The target is a response regulator receiver domain-containing protein from Chryseobacterium, and the sequence used here may be a single domain of it.

Target sequence: MTKDYLNVFLIEDDEGKRIFFENIFTDSKIAITTNTFHNVKCVMDLLGEEDILVPEMVWINKSILEKDNSEFLSEIKSDVKFNTMVILIYSEKFKNDEEDDFLVKGANILMKLPDNYKDMKKIVSEIITINWQYHTSGFNKNNFIMKV

The site consists of two exposed strands, one at the target's C-terminus, together with the neighboring helices and loops. The binder is a 75-residue minibinder.

Starting design: SDDPDFIIKHAGVKLRFNKEKEEVIVYWQGREVKLKVNESVEVEVNDDGKLKRVSIEVRKDGDRLVVVVDVEDLN

All structures and outcomes here are computed predictions, untested by experiment.

At the start, the binder's first strand forms backbone hydrogen bonds with target Asn108, Leu110 and Lys112, while its seventh strand pairs with the target from Asn142 to Val148. Each variant is made from the running best and compared with it.

Following K9L, predicted binding to the target is reduced. Binder Lys9, in the first strand, lies against target Leu103 and hydrogen-bonds to its backbone. A leucine side chain cannot donate that bond, which may explain the loss, although the variant cannot be placed reliably on the target.

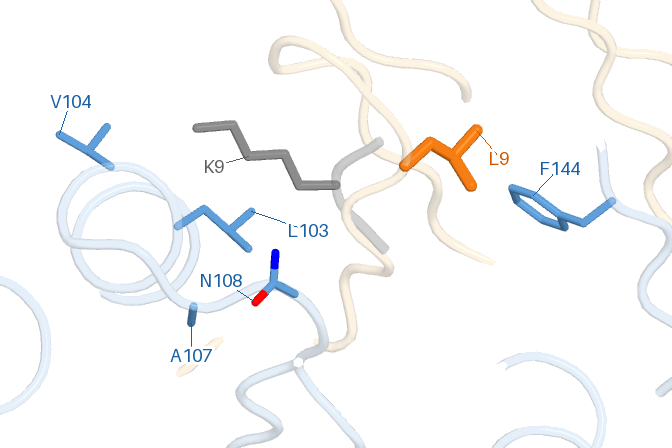
K9L overlaid on the earlier pose near target Leu103 and Asn108, with the old side chain gray, the new one orange and target residues blue. Each close-up shows one of several predicted models, with close polar atoms joined by dashes; some don't hold up in repeat predictions, and the text doesn't count them.

P4E has a predicted consequence for complex formation: a loss. Binder Pro4 sits in a loop and only grazes target Glu99 and Lys112, so its contacts explain little. The variant's pose is uncertain, perhaps because glutamate loosens the loop or is repelled by Glu99.

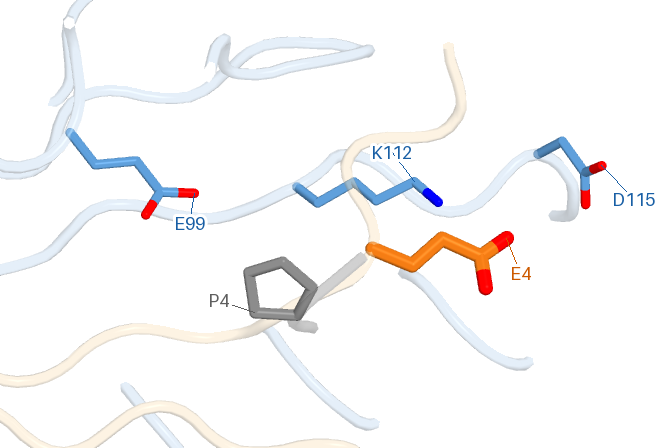
P4E overlaid on the earlier pose, beside target Glu99 and Lys112.

In a word, the prediction for D5V, L65V and V71I together is worse. The original binder residues make backbone hydrogen bonds at the ends of the paired strands: Asp5 with target Lys112, Leu65 with Val148, and Val71 with Asn142 and Asn143. No dependable complex emerges, and the effects of the mutations cannot be separated.

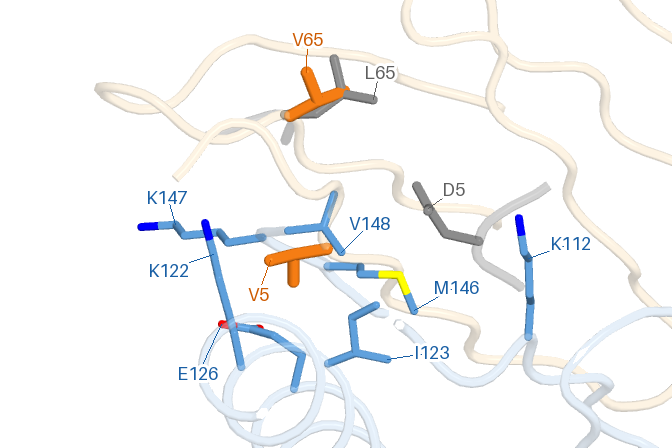
D5V and L65V overlaid on the earlier pose, near target Lys112, Lys147 and Val148.

All told, the I7E variant is predicted to bind more weakly. Binder Ile7, in the first strand, rests against target Glu99 and Leu110. Glutamate would put a negative charge beside an acid and a hydrophobic side chain, a likely reason that the variant finds no clear placement.

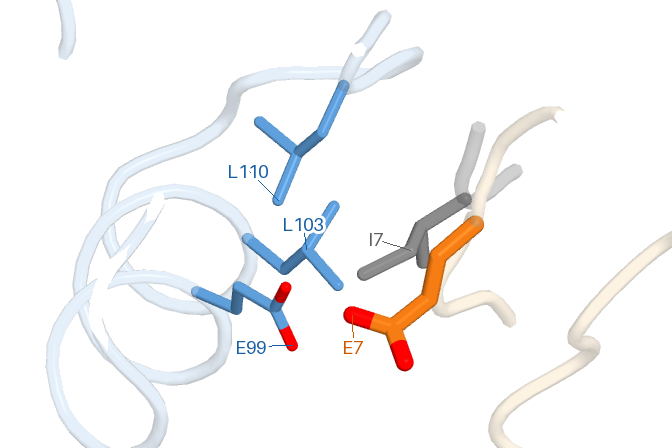
I7E with target Glu99, Leu103 and Leu110.

Following F6L, predicted binding is greatly enhanced. Binder Phe6, in the first strand, contacts target Ile123, Met146 and Val148. Leucine keeps Ile123 and Met146 and reaches Met111, while binder Phe17 picks up Val148. Binder Asp3 and Leu65 lose some packing, but the smaller, more flexible leucine appears to fit this hydrophobic patch better than a ring. This variant becomes the running best.

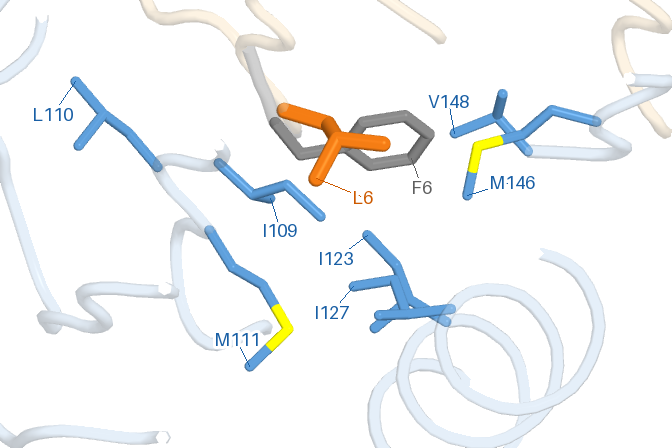
F6L among target Met111, Ile123, Met146 and Val148.

For K14I, the computed effect on complex formation is a large loss. Binder Lys14, in the second strand, forms a salt bridge with target Asp100 and touches Leu103. Isoleucine keeps only the Leu103 contact. Although binder Ile8 gains contact with target Met146, leaving Asp100 without its partner appears costly here.

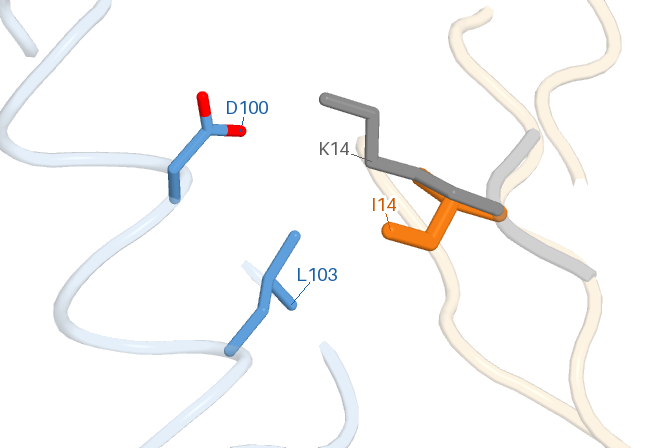
K14I beside target Asp100 and Leu103.

The short verdict on L6V, H10F and V67F is far worse predicted binding. In the running best, binder Leu6 fills the hydrophobic patch, His10 hydrogen-bonds to the backbone of target Asn142, and Val67 pairs with target Met146. Valine shortens the reach at position 6, and phenylalanine cannot make the histidine's bond. With no trustworthy pose, however, the cause stays unresolved.

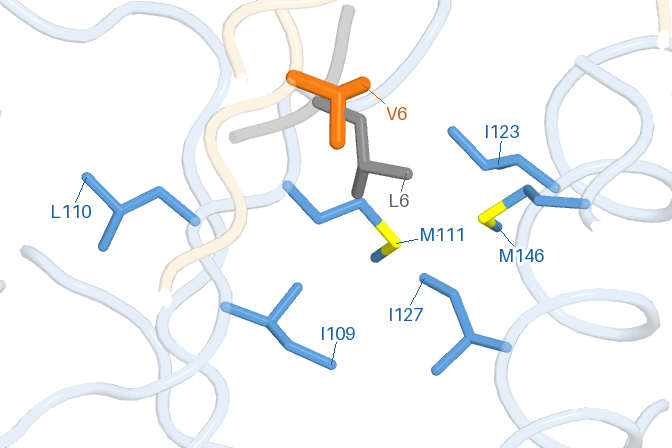
L6V overlaid on the earlier pose, among target Met111, Ile123 and Met146.

Overall, the V71S variant is expected to bind much more weakly. Binder Val71, in the seventh strand, leans on target Asn142 and bonds through its backbone to Asn143. Serine makes only glancing contact, and binder Asp70 loses its hydrogen bond to Asn143. Valine's bulk and preference for strands may hold this end in place.

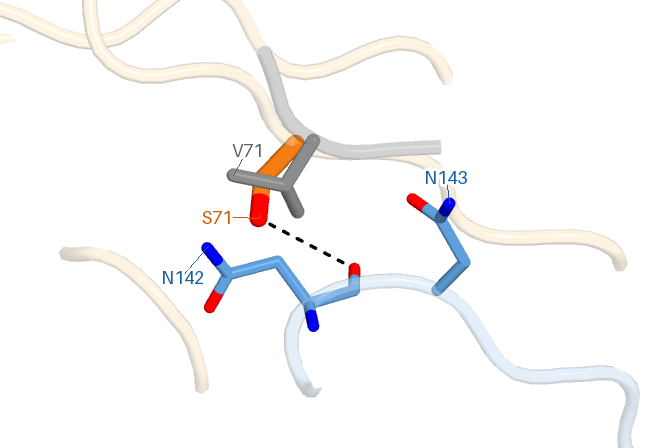
V71S beside target Asn142 and Asn143.

Following I7V, predicted binding is essentially unaltered. Valine at binder position 7 gives up contact with target Glu99 but retains both the packing and the backbone bond with Leu110. A branched hydrophobic side chain seems sufficient, even one carbon shorter. The running best keeps Ile7.

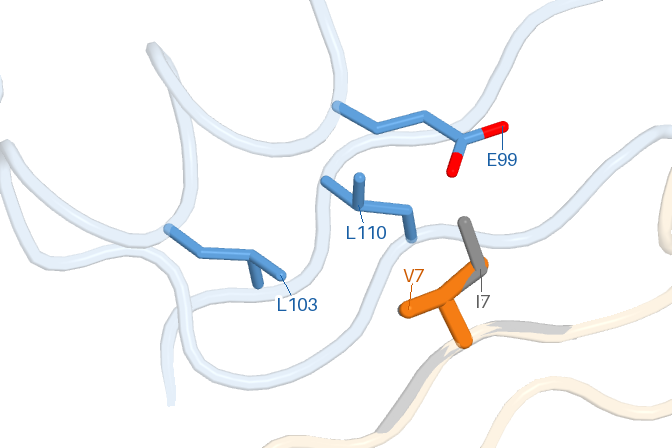
I7V with target Glu99, Leu103 and Leu110.

I7E, now made alongside Leu6, brings a large predicted loss in complex formation. Binder Ile7 still contacts target Glu99 and Leu110 in the running best, and glutamate again leaves the pose undetermined. The improvement next door apparently cannot offset an acid here.

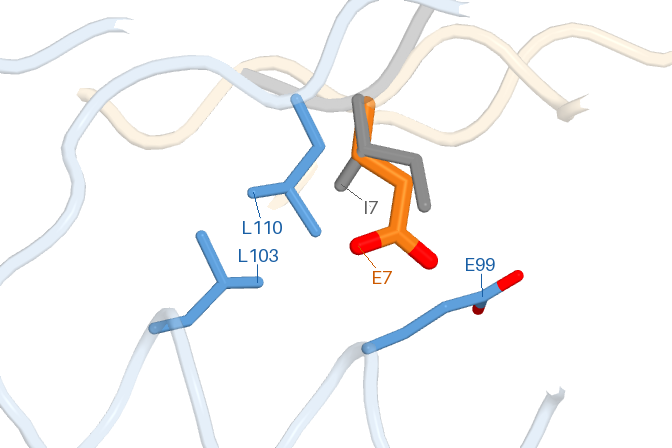
I7E overlaid on the earlier pose, near target Glu99, Leu103 and Leu110.

Summed up briefly, L6E is predicted to be far worse. Binder Leu6 nestles among target Met111, Ile123 and Met146, whereas the glutamate variant has no reliable docking. Burying a carboxylate among these side chains would probably cost its hydration and offer little in return.

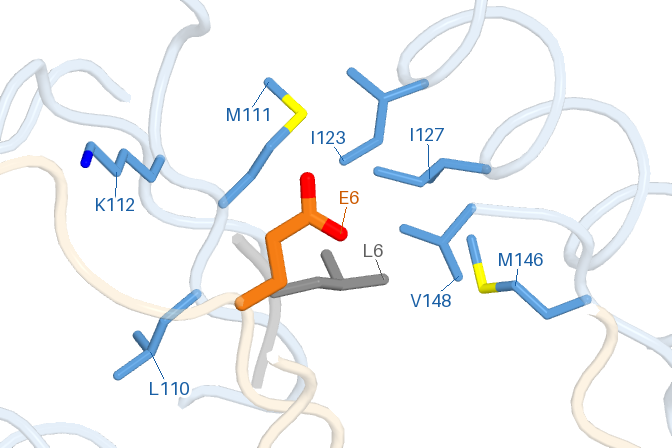
L6E overlaid on the earlier pose, among target Met111, Ile123 and Met146.

On balance, the L15R variant binds much more weakly in the prediction. Leucine and arginine at this second-strand position both merely brush target Phe144. Elsewhere, binder His10 loses its contacts with target Asn142 and binder Asp70 its packing against Asn143, while binder Val71 and Ile8 gain contacts. The damage may be indirect, as these mixed changes do not clearly explain it.

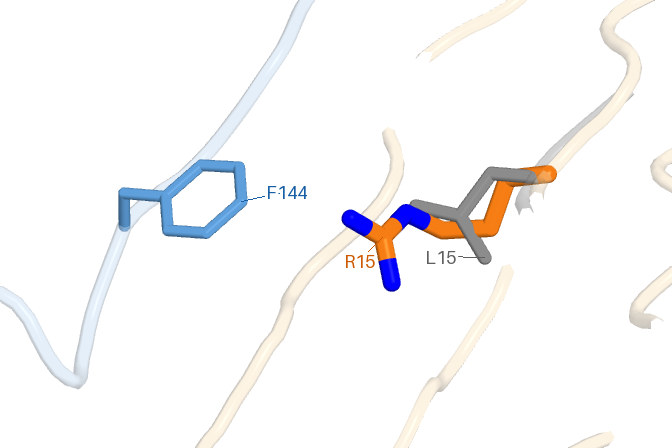
L15R beside target Phe144.

Following I7A, modelled binding is sharply reduced. Alanine removes most of the binder side chain that meets target Glu99 and Leu110, and the complex is no longer well defined. Since valine is tolerated, the position seems to need more nonpolar bulk than a methyl group, or a stronger strand former.

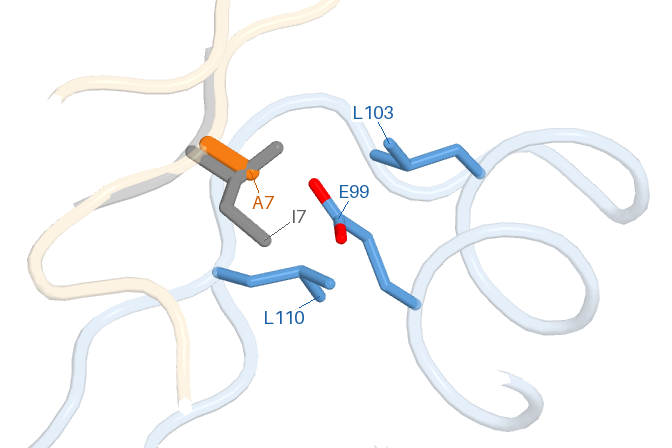
I7A with target Glu99, Leu103 and Leu110.

For K14I, Y27R and V68A together, the predicted consequence is a gain in complex formation. Binder Ile14 again keeps target Leu103 and loses Asp100. This time Arg27, replacing a third-strand tyrosine with no consistent target contact, takes over the salt bridge. Binder Ala68 retains little of valine's contact with target Ile145, and binder Asp61 loses its bridge to Lys147. Because K14I alone is harmful, compensation by Arg27 is plausible, though no variant isolates it. All three mutations enter the running best.

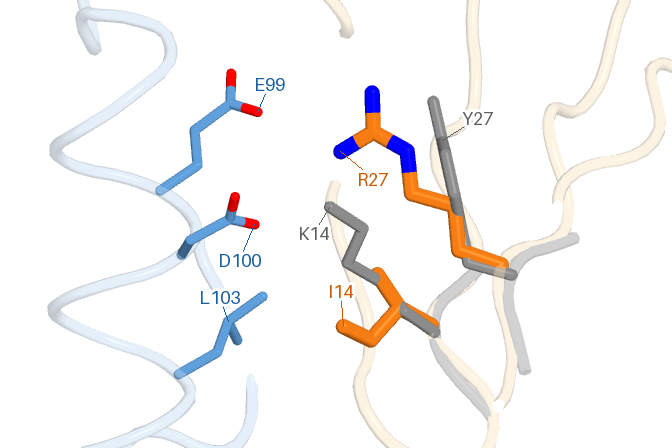
K14I and Y27R near target Glu99, Asp100 and Leu103.

The one-word prediction for D70G is better. At this stage binder Asp70, in the seventh strand, only skims target Asn143, and glycine does the same, so the contacts do not explain the gain. The mutation is carried forward.

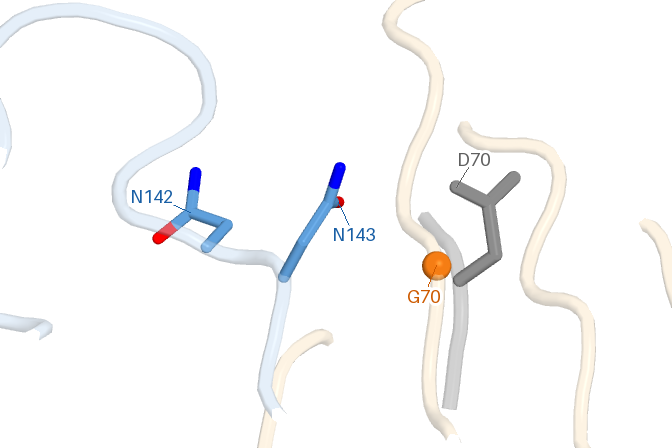
D70G beside target Asn142 and Asn143.

All told, the variant with P4S, I7A and L15I is predicted to bind much more weakly. Binder Ala7 holds on to target Leu110 but loses Glu99 and Leu103, and Ile15 lacks leucine's faint contact with target Phe144. Binder Ser4 gains a hydrogen bond to Glu99, and salt bridges form from binder Asp3 to target Lys112 and from binder Arg27 to Asp100, a pairing that has lapsed in the running best. The earlier I7A result makes alanine the main suspect, though the other mutations may contribute.

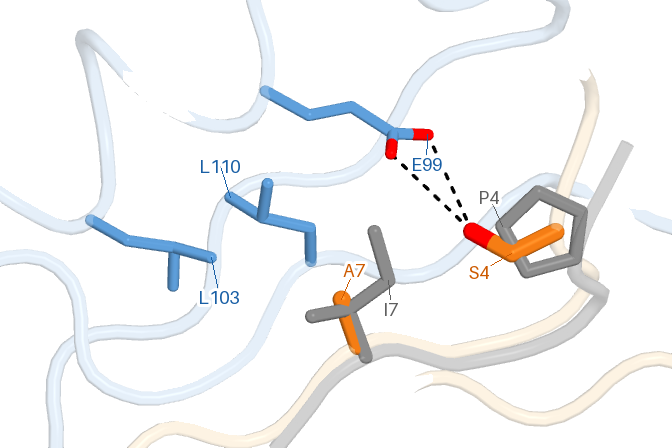
I7A and P4S near target Glu99, Leu103 and Leu110.

Following D63I, V67L and V69Y, predicted binding is greatly reduced. Binder Asp63 lies in a loop at the fringe of target Val148, while Val67 and Val69 pair with the backbones of target Met146 and Phe144. The variant cannot be positioned with confidence. Larger side chains may disturb the strand pairing, but no single mutation can be blamed.

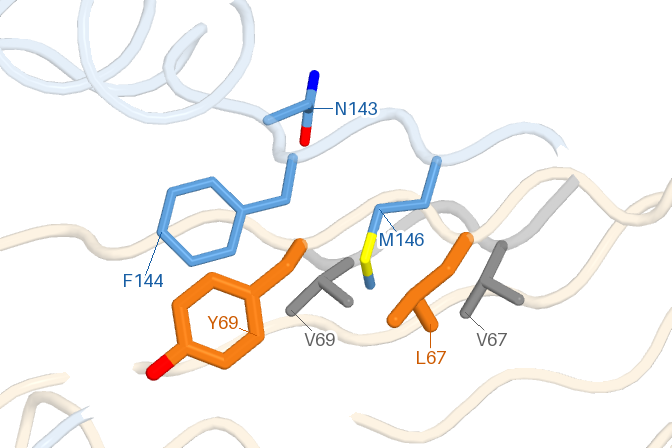
V67L and V69Y near target Asn143, Phe144 and Met146.

L6Y, I7H and R64E together give a large computed loss in complex formation. Binder Tyr6 hydrogen-bonds to target Glu126 and contacts Ile123 and Ile127, but leaves Met111 and Met146. Binder His7 keeps its backbone bond while losing the packing against target Leu103 and Leu110. In the seventh strand, Glu64 forfeits arginine's salt bridge to target Glu126 and hydrogen bond to the Lys147 backbone. Polar contacts also shift elsewhere, including loss of the bridge from binder Arg16 to target Glu99. Lost packing and the charge reversal could both contribute.

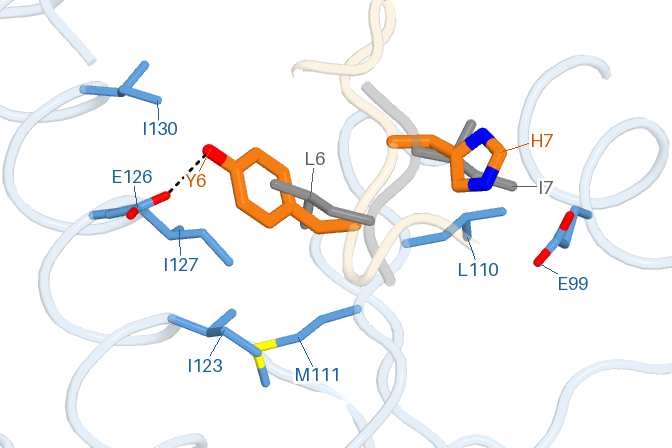
L6Y and I7H among target Glu99, Leu110, Met111, Ile123, Glu126 and Ile127.

The best design overall carries F6L, K14I, Y27R, V68A and D70G. It is predicted to bind far better than the start, with a confidently modelled interface.

Final design: SDDPDLIIKHAGVILRFNKEKEEVIVRWQGREVKLKVNESVEVEVNDDGKLKRVSIEVRKDGDRLVVAVGVEDLN

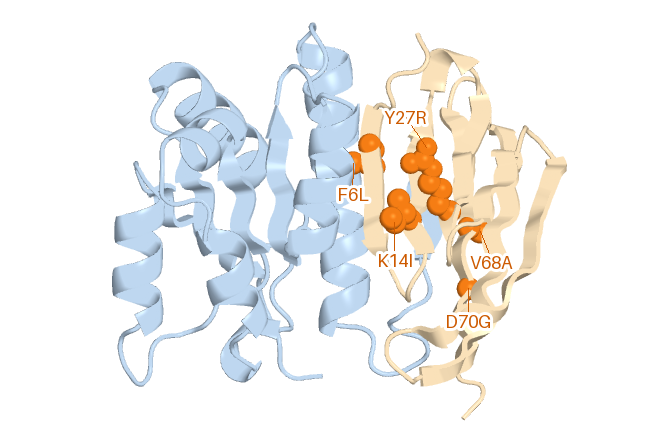
The whole final complex, with the target pale blue, the binder pale orange and the side chains that differ from the start as orange spheres.

The predictions favor a binder that pairs its backbone with both target segments, Asn108 to Lys112 and Asn142 to Val148, and supports that pairing with medium-sized hydrophobic side chains. Binder position 6 does best with leucine, which in the final design meets target Met111, Ile127 and Met146. Position 7 suits isoleucine or valine against target Leu110, and position 71 prefers valine to serine beside target Asn142. Binder Phe17 covers target Met146 and Val148. Valines remain at binder positions 67 and 69, where larger residues fare poorly, though only in combined variants.

Around this core, the favored design keeps binder Lys9 and His10 as hydrogen-bond partners for the target backbone, and sets binder Arg16 and Arg64 against target Glu99 and Glu126. A basic residue within reach of target Asp100, at binder position 14 or 27, also seems helpful, although the Arg27 bridge is intermittent and absent from the final model. The predictions disfavor glutamate at binder positions 4, 6 and 7, alanine at 7, leucine at 9, arginine at 15, and replacing Lys14 with isoleucine on its own.